Interviewer: The target is an N-acetyltransferase domain-containing protein from Actinomycetes, and the binder is a 92-residue minibinder.

Target: MVTFHATLRREWAADLTASQLYDLLRLRVDVFVVEQTCPYPELDGHDLEPATRHFWLEVEGRVLATLRLLEDAENSFRIGRVCTAADARGNGLSGRLLEAALAEVGSAQCVLDAQTQVAGFYASHGFVPEGDEFLEDGIPHITMRRAAVLSP

Starting design: MSREEKKERVFRQYAKLLKEFAEENGITAESEEALFEAILKAKNTAELVAAILEVFGGDEEKYKEFNAYVSEKVEEEGLDNIYDYLAGILSR

Predicted complex (target, then binder):
């Protein structure tokens, strides 16, 4: 197995340089809009909110995978915008990003909308399906939640 | 191994699971190679999902059962690389 030497980055939205933001968004648009042939407003207004965190993996300045962590309310998080560049897939990068984000979430609850074909990936990290499946752009999705852990 | 060779290897594993599930459920499906070619031909996630759903005649409950079957096999056999390719787009 070839080990990817990608460097993990994590930044608050306010601390991103313009170049970092541009590179993250370019990867997202390349995957979510161009590759998926799905024209929609991918920039949804949440990328620069004060509590928004961006995680990514890079090699020699090239962003290979990214994840956005939103804070919906106090102690309540949402993971989204999880993607990997086509030529970097198969190297466990999304798993590294998810683990990093969950370490920051800690004992707080976390929610996401998973495509059902990858629900097993999130299940292995403690997410549990919630509610009914729904279609988004012809693809079945399921909301998944990782419950808050109440420490005694 | 090149990017294309890794993708093909993973999609052959996926096609194998699809064929196995169809057989276990009494669903008539094309050969494993034909299923692999249909999966590989998909240009995006929507096409991939549609190709798999077509095997089940559009039966969304069978598609849901298949995803559970894949999850079971990934856990049992250490096939995590399937999700790495499907997980190129995990969540919007």
């Amino acid at each position: 197995m070839v080990t990817f030497h990608a460097t993990l980055r994590r930044e608050w939205a306010a601390d991103l340089t313009a170049s970092q933001l541009y590179d993250l968004l370019r990867l997202r648009v390349d995957v979510f809009v161009v590759e998926q042939t799905c024209p929609y407003p991918e920039l949804d207004g949440h990328d620069l909110e004060p509590a928004t965190r961006h995680f990514w993996l890079e090699v020699e300045g090239r962003v290979l995978a990214t994840l956005r962590l939103l804070e919906d309310a106090e102690n309540s998080f949402r993971i989204g915008r999880v993607c990997t560049a086509a030529d970097a897939r198969g190297n466990g990068l999304s798993g590294r990003l998810l683990e990093a984000a969950l370490a920051e979430v800690g004992s707080a609850q976390c929610v996401l909308d998973a495509q059902t074909q990858v629900a097993g990936f999130y299940a292995s990290h403690g997410f549990v399906p919630e509610g009914d499946e729904f279609l988004e752009d012809g693809i079945p999705h399921i909301t998944m939640r990782r419950a808050a852990v109440l420490s005694p | 191994m090149s990017r294309e060779e890794k993708k093909e290897r993973v999609f052959r594993q996926y096609a194998k699971l699809l064929k196995e599930f169809a057989e276990e459920n009494g669903i008539t499906a094309e050969s494993e190679e034909a299923l692999f070619e249909a999966i590989l031909k998909a240009k995006n996630t929507a096409e991939l999902v549609a190709a798999i759903l077509e095997v089940f005649g559009g039966d969304e409950e069978k598609y849901k059962e298949f995803n559970a079957y894949v999850s079971e096999k990934v856990e049992e056999e250490g096939l995590d690389n399937i999700y790495d390719y499907l997980a190129g787009i995990l969540s919007r």

How does it sit?

Designer: Every structure and outcome here is a computed prediction, with no binding measured. The binder's tail, G88 to R92, runs along the target, making backbone hydrogen bonds with the strand at R81 to T84. Binder L90 nestles against target V82, V118, F121 and Y122. Binder helix 5 meets the target's R89 to G92 loop, while binder N44 and T45 hold target Q36 and T37.

Interviewer: Does R3Q make it bind better?

Designer: Yes, predicted binding goes up. In helix 1, glutamine keeps arginine's contact with target D87 and adds a hydrogen bond to the backbone of target R89. Removing a positive charge near that arginine may also help. This mutant becomes the running best.

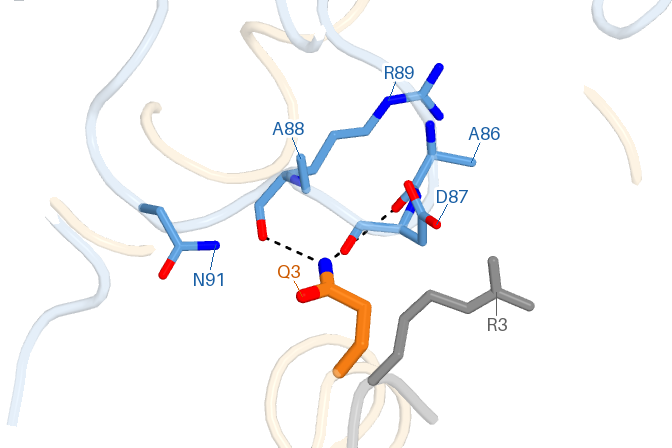
R3Q near target D87, R89 and N91, with the old side chain gray, the new one orange and target residues blue. In every panel, a dashed line is a polar contact in that particular model; only those that persist from model to model count as bonds in the text.

Interviewer: What does I89G do to affinity?

Designer: Nothing meaningful in the prediction. The tail gives up isoleucine's packing against target V31, Q36 and R89, while glycine's backbone hydrogen-bonds to target Q115. The changes may cancel, and I89 stays.

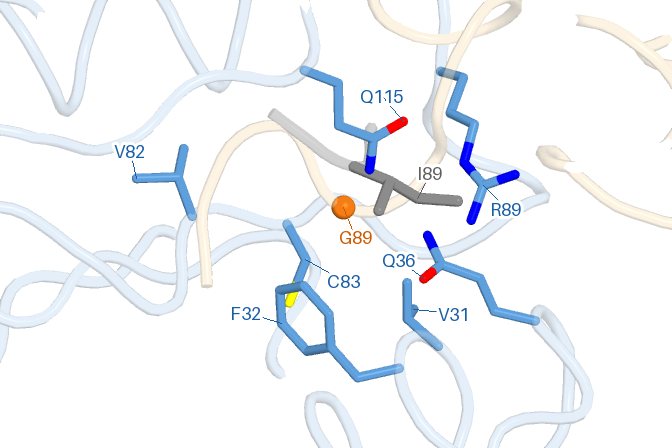
I89G with target V31, Q36, R89 and Q115.

Interviewer: Does L90E undermine what the running best does well?

Designer: Yes, modelled binding weakens. Glutamate still touches target V82 and Y122, but loses leucine's packing with V118 and F121 and its backbone bonds to V82 and Q115. A charge probably sits poorly among these nonpolar groups, so L90 stays.

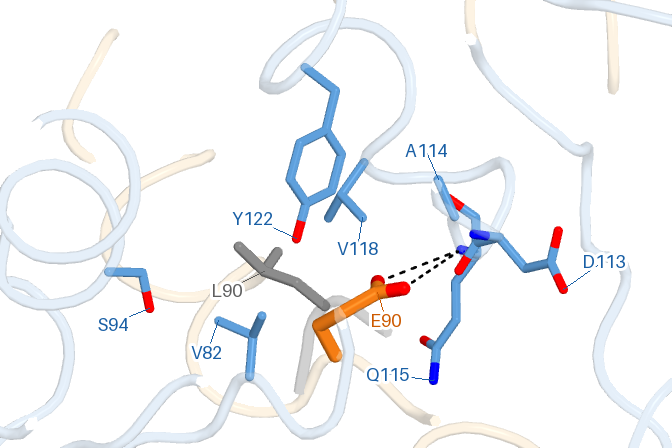
L90E with target V82, Q115, V118 and Y122.

Interviewer: What consequence does T45D/G88V/I89G have?

Designer: Binding is predicted to strengthen. In helix 3, aspartate keeps threonine's hydrogen bonds to target Q36, leaves I139 and adds a bond to Q115. Binder V88 trades glycine's backbone bond with target T84 for packing against V31, E35 and Q36, partly covering the patch I89 vacates. Binder G89 again bonds to target Q115. I89G alone makes little difference, but the credit here cannot be divided. All three enter the running best.

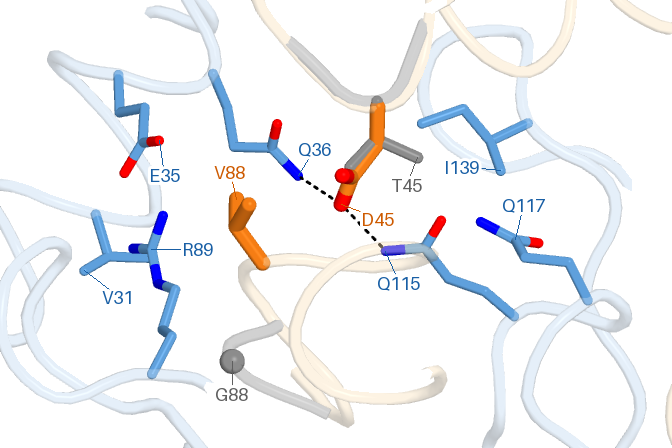
G88V and T45D with target V31, E35, Q36 and Q115.

Interviewer: Would A87G help or hurt?

Designer: Hurt, the prediction says. Alanine, at the start of the tail, rests against target V118, whereas glycine only grazes that area. Neighbouring binder V88 also slips off target V31 and Q36. Losing the methyl group may both remove packing and loosen the backbone, so A87 stays.

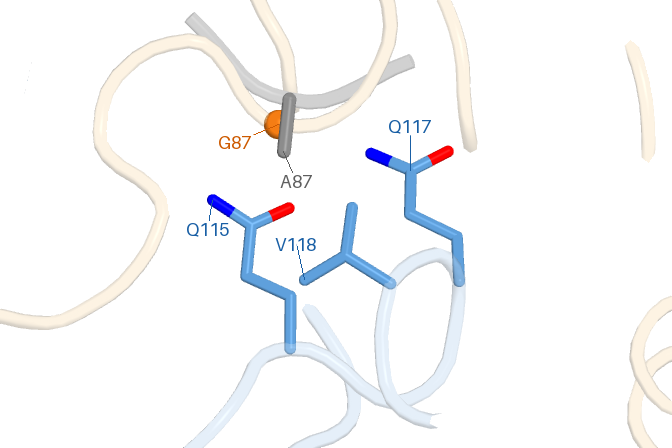
A87G with target Q115, Q117 and V118.

Interviewer: Does G89Q improve binding?

Designer: No, predicted binding is far worse. Glycine's backbone bond to target Q115 disappears, glutamine merely brushes target V82 and V118, and binder N44 loses its bond to target T37. Isoleucine is tolerated here in earlier designs, so size alone is an unlikely explanation. A long polar group may fit badly, particularly beside binder V88. G89 stays.

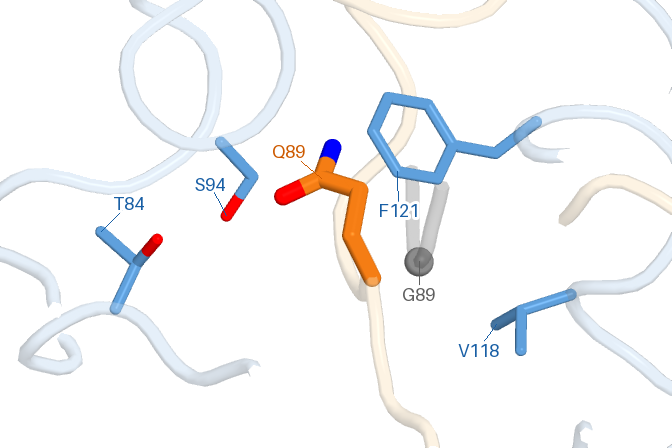
G89Q with target T84, S94, V118 and F121, the old binder overlaid on the new pose.

Interviewer: What does L53K do to affinity?

Designer: Computed affinity holds steady. This helix 3 leucine has no consistent target contact, and lysine reaches target P140. That seems to add little, and binder V88 meanwhile loses touch with target V31. The running best is unchanged.

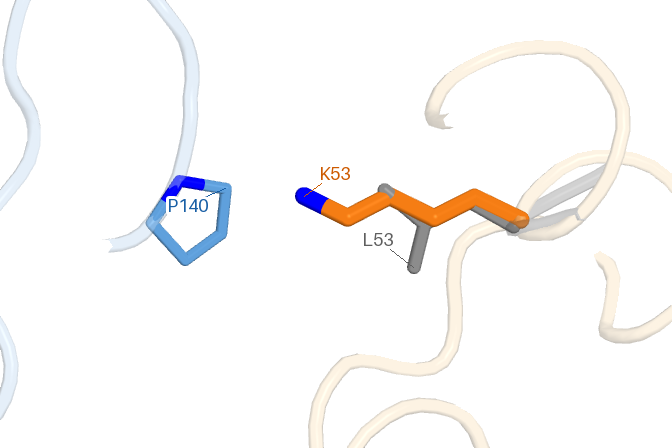
L53K beside target P140.

Interviewer: Does K64N/N67L/L90M undermine the running best?

Designer: Yes, predicted binding falls sharply, and the binder has no reliable placement. Beforehand, in helix 4, K64 only skims target E133 and N67 lies against target Q117, while binder L90 anchors the tail at target V82, V118 and F121. Disturbing that anchor or losing the polar N67 could matter, but no mutation can be singled out. None is kept.

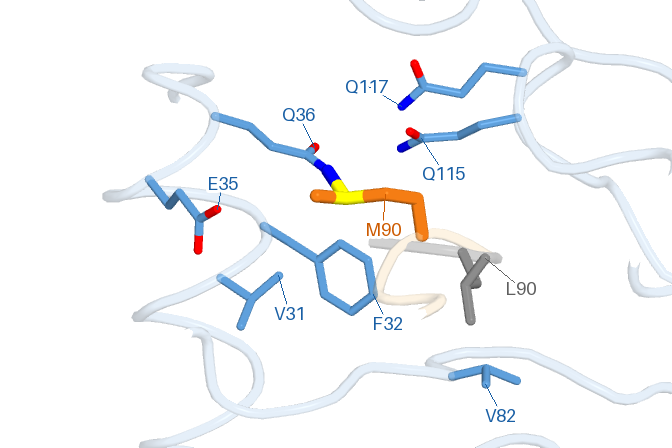
L90M, one of this mutant's mutations, with target V31, F32, V82 and Q115.

Interviewer: What consequence does Y63F have?

Designer: Modelled binding becomes stronger. The helix 4 tyrosine makes only glancing contact with target T116, Q117 and P140, whereas phenylalanine settles against P140. Dropping the hydroxyl plausibly lets the ring sit better on the nonpolar proline. Binder D84 also gains hydrogen bonds to the backbone of target N91 and G92. F63 joins the running best.

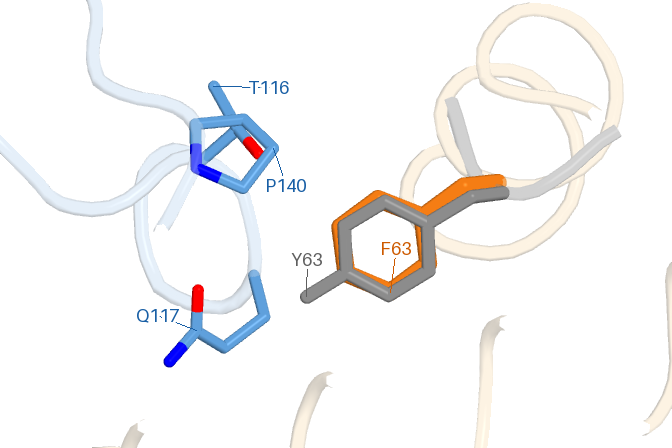
Y63F with target T116, Q117 and P140.

Interviewer: Would D45E help or hurt?

Designer: It is predicted to hurt badly, leaving no dependable pose. Aspartate packs against and hydrogen-bonds with target Q36 and Q115. Glutamate has the same charge but an extra methylene. Since the short threonine is also accommodated, length is the likely problem. D45 stays.

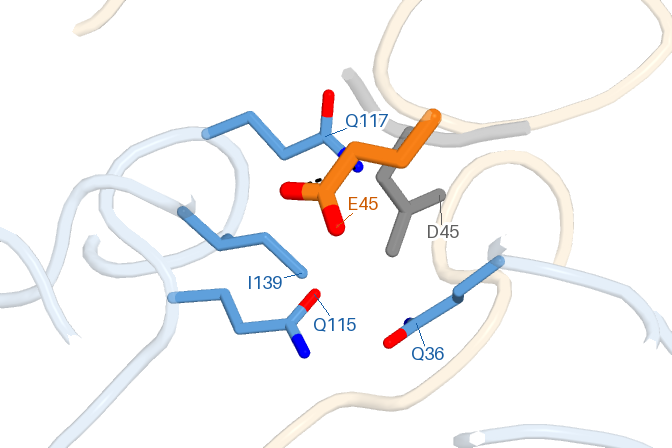
D45E with target Q36, Q115, Q117 and I139.

Interviewer: Does A46K make it bind better?

Designer: No, expected binding stays about the same. Both side chains touch target I139 from helix 3. Lysine forms no salt bridge with nearby target D137, so its charge apparently brings little. A46 stays.

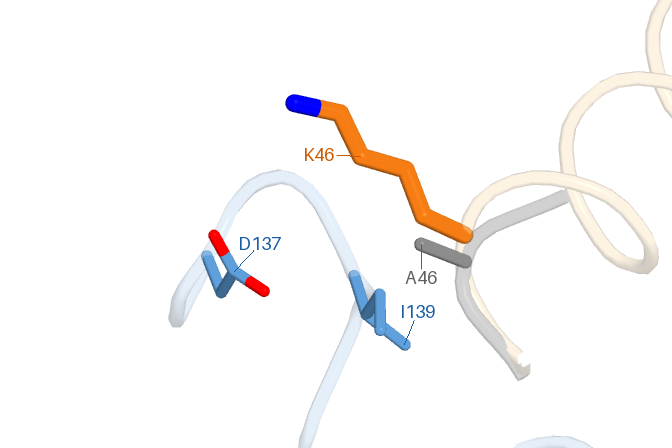
A46K beside target D137 and I139.

Interviewer: What does D45H/N67Y/Y83L do to affinity?

Designer: Lowers it greatly in the prediction, with no trustworthy pose. The mutations replace the aspartate between target Q36 and Q115, the asparagine now bonded to target T116, and the helix 5 ring lying across target V118, G120 and F121. Histidine may be too large, as glutamate seems to be, but any of these could be responsible. All are dropped.

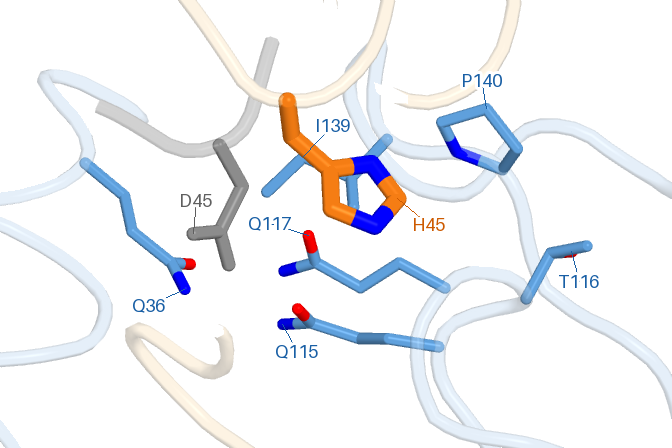
D45H, one of this mutant's mutations, with target Q36, Q115 and I139.

Interviewer: Does S71A undermine the running best?

Designer: No, it keeps pace in the prediction. Serine and alanine both scarcely reach target G120 from helix 4, so the hydroxyl seems dispensable. The tail's contacts shuffle without evident benefit, and S71 stays.

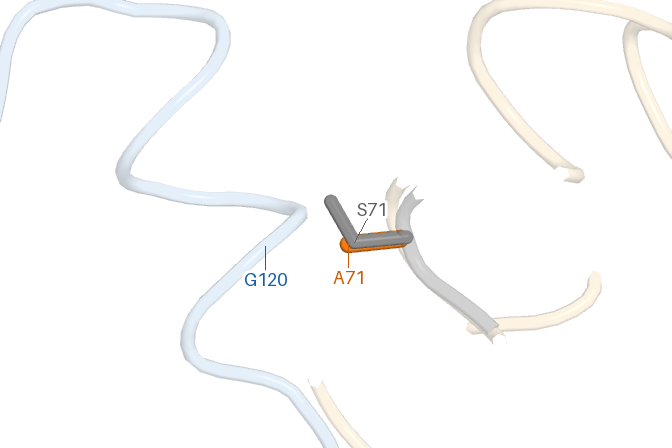
S71A near target G120.

Interviewer: What consequence does F63L/S71K/L86M have?

Designer: Predicted binding becomes much weaker, and the binder's position is uncertain. Leucine replaces the ring against target P140, lysine adds bulk and charge near target G120, and methionine replaces a helix 5 leucine whose backbone bonds to target Q117. Lost packing or crowding is plausible, but their effects cannot be separated. The running best stands.

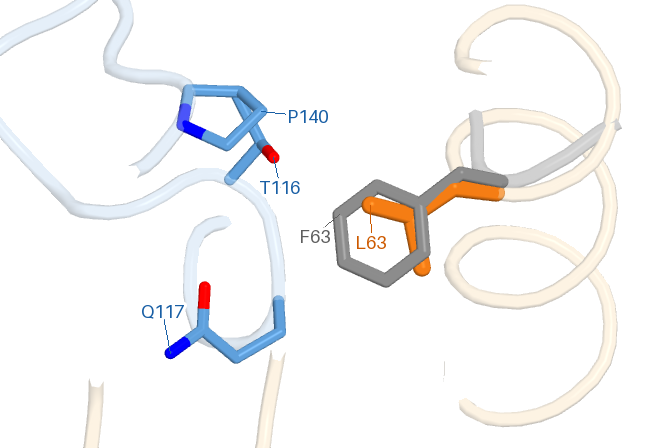
F63L with target T116, Q117 and P140, the mutant overlaid on the earlier pose.

Interviewer: Would N44L help or hurt?

Designer: Hurt greatly, by the prediction, and no convincing pose emerges. This loop asparagine lies against target Q36 and hydrogen-bonds to T37. Leucine is similar in size but its side chain cannot hydrogen-bond, which suggests the amide matters. N44 stays.

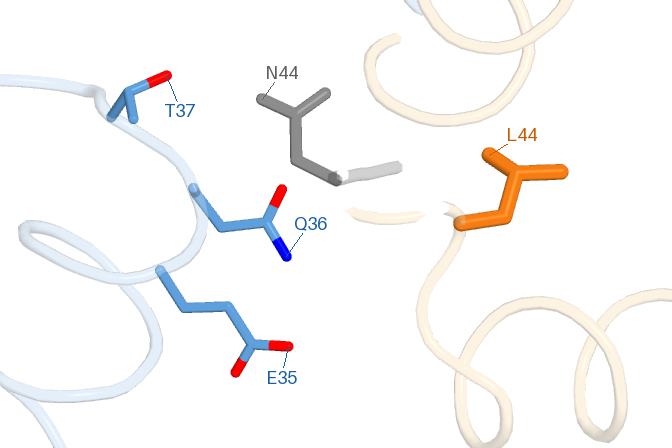
N44L with target E35, Q36 and T37, the mutant overlaid on the earlier pose.

Interviewer: Which design comes out best overall?

Designer: The one carrying R3Q/T45D/Y63F/G88V/I89G. It is predicted to bind far better than the start, with a confidently modelled interface.

Final design: MSQEEKKERVFRQYAKLLKEFAEENGITAESEEALFEAILKAKNDAELVAAILEVFGGDEEKFKEFNAYVSEKVEEEGLDNIYDYLAVGLSR

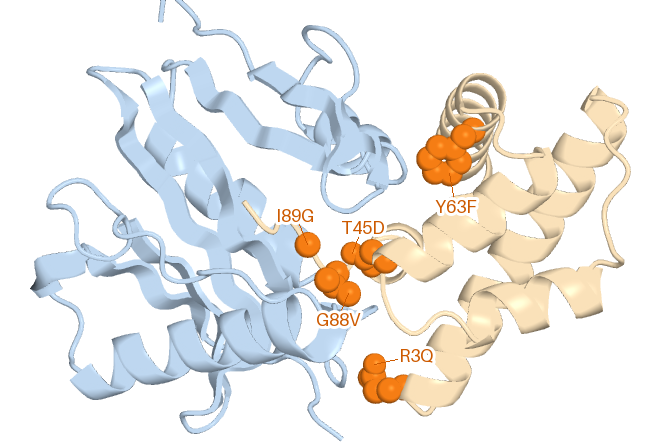
The final complex, with the target pale blue, the binder pale orange and side chains that differ from the start as orange spheres.

Interviewer: So what does this target want from a binder?

Designer: The predictions favor a tail whose backbone pairs with target R81 and V82, with leucine at binder position 90 among target I79, V82, L112 and Y122. Leading into it, they favor alanine at 87 against target V118 and, as a set with D45, valine at 88 and glycine at 89.

Around target Q36, T37 and Q115, they favor short hydrogen-bonding side chains, as in binder N44 and D45. Phenylalanine suits binder position 63 against target P140, and glutamine suits position 3 beside target D87. Binder Y83, D84, Y85 and R92, the last salt-bridged to target E136, also line the interface, though none is varied alone.

The predictions argue against glutamate at binder positions 45 or 90, leucine at 44, glycine at 87 and glutamine at 89. The substitutions tried singly at 46, 53 and 71 make little predicted difference.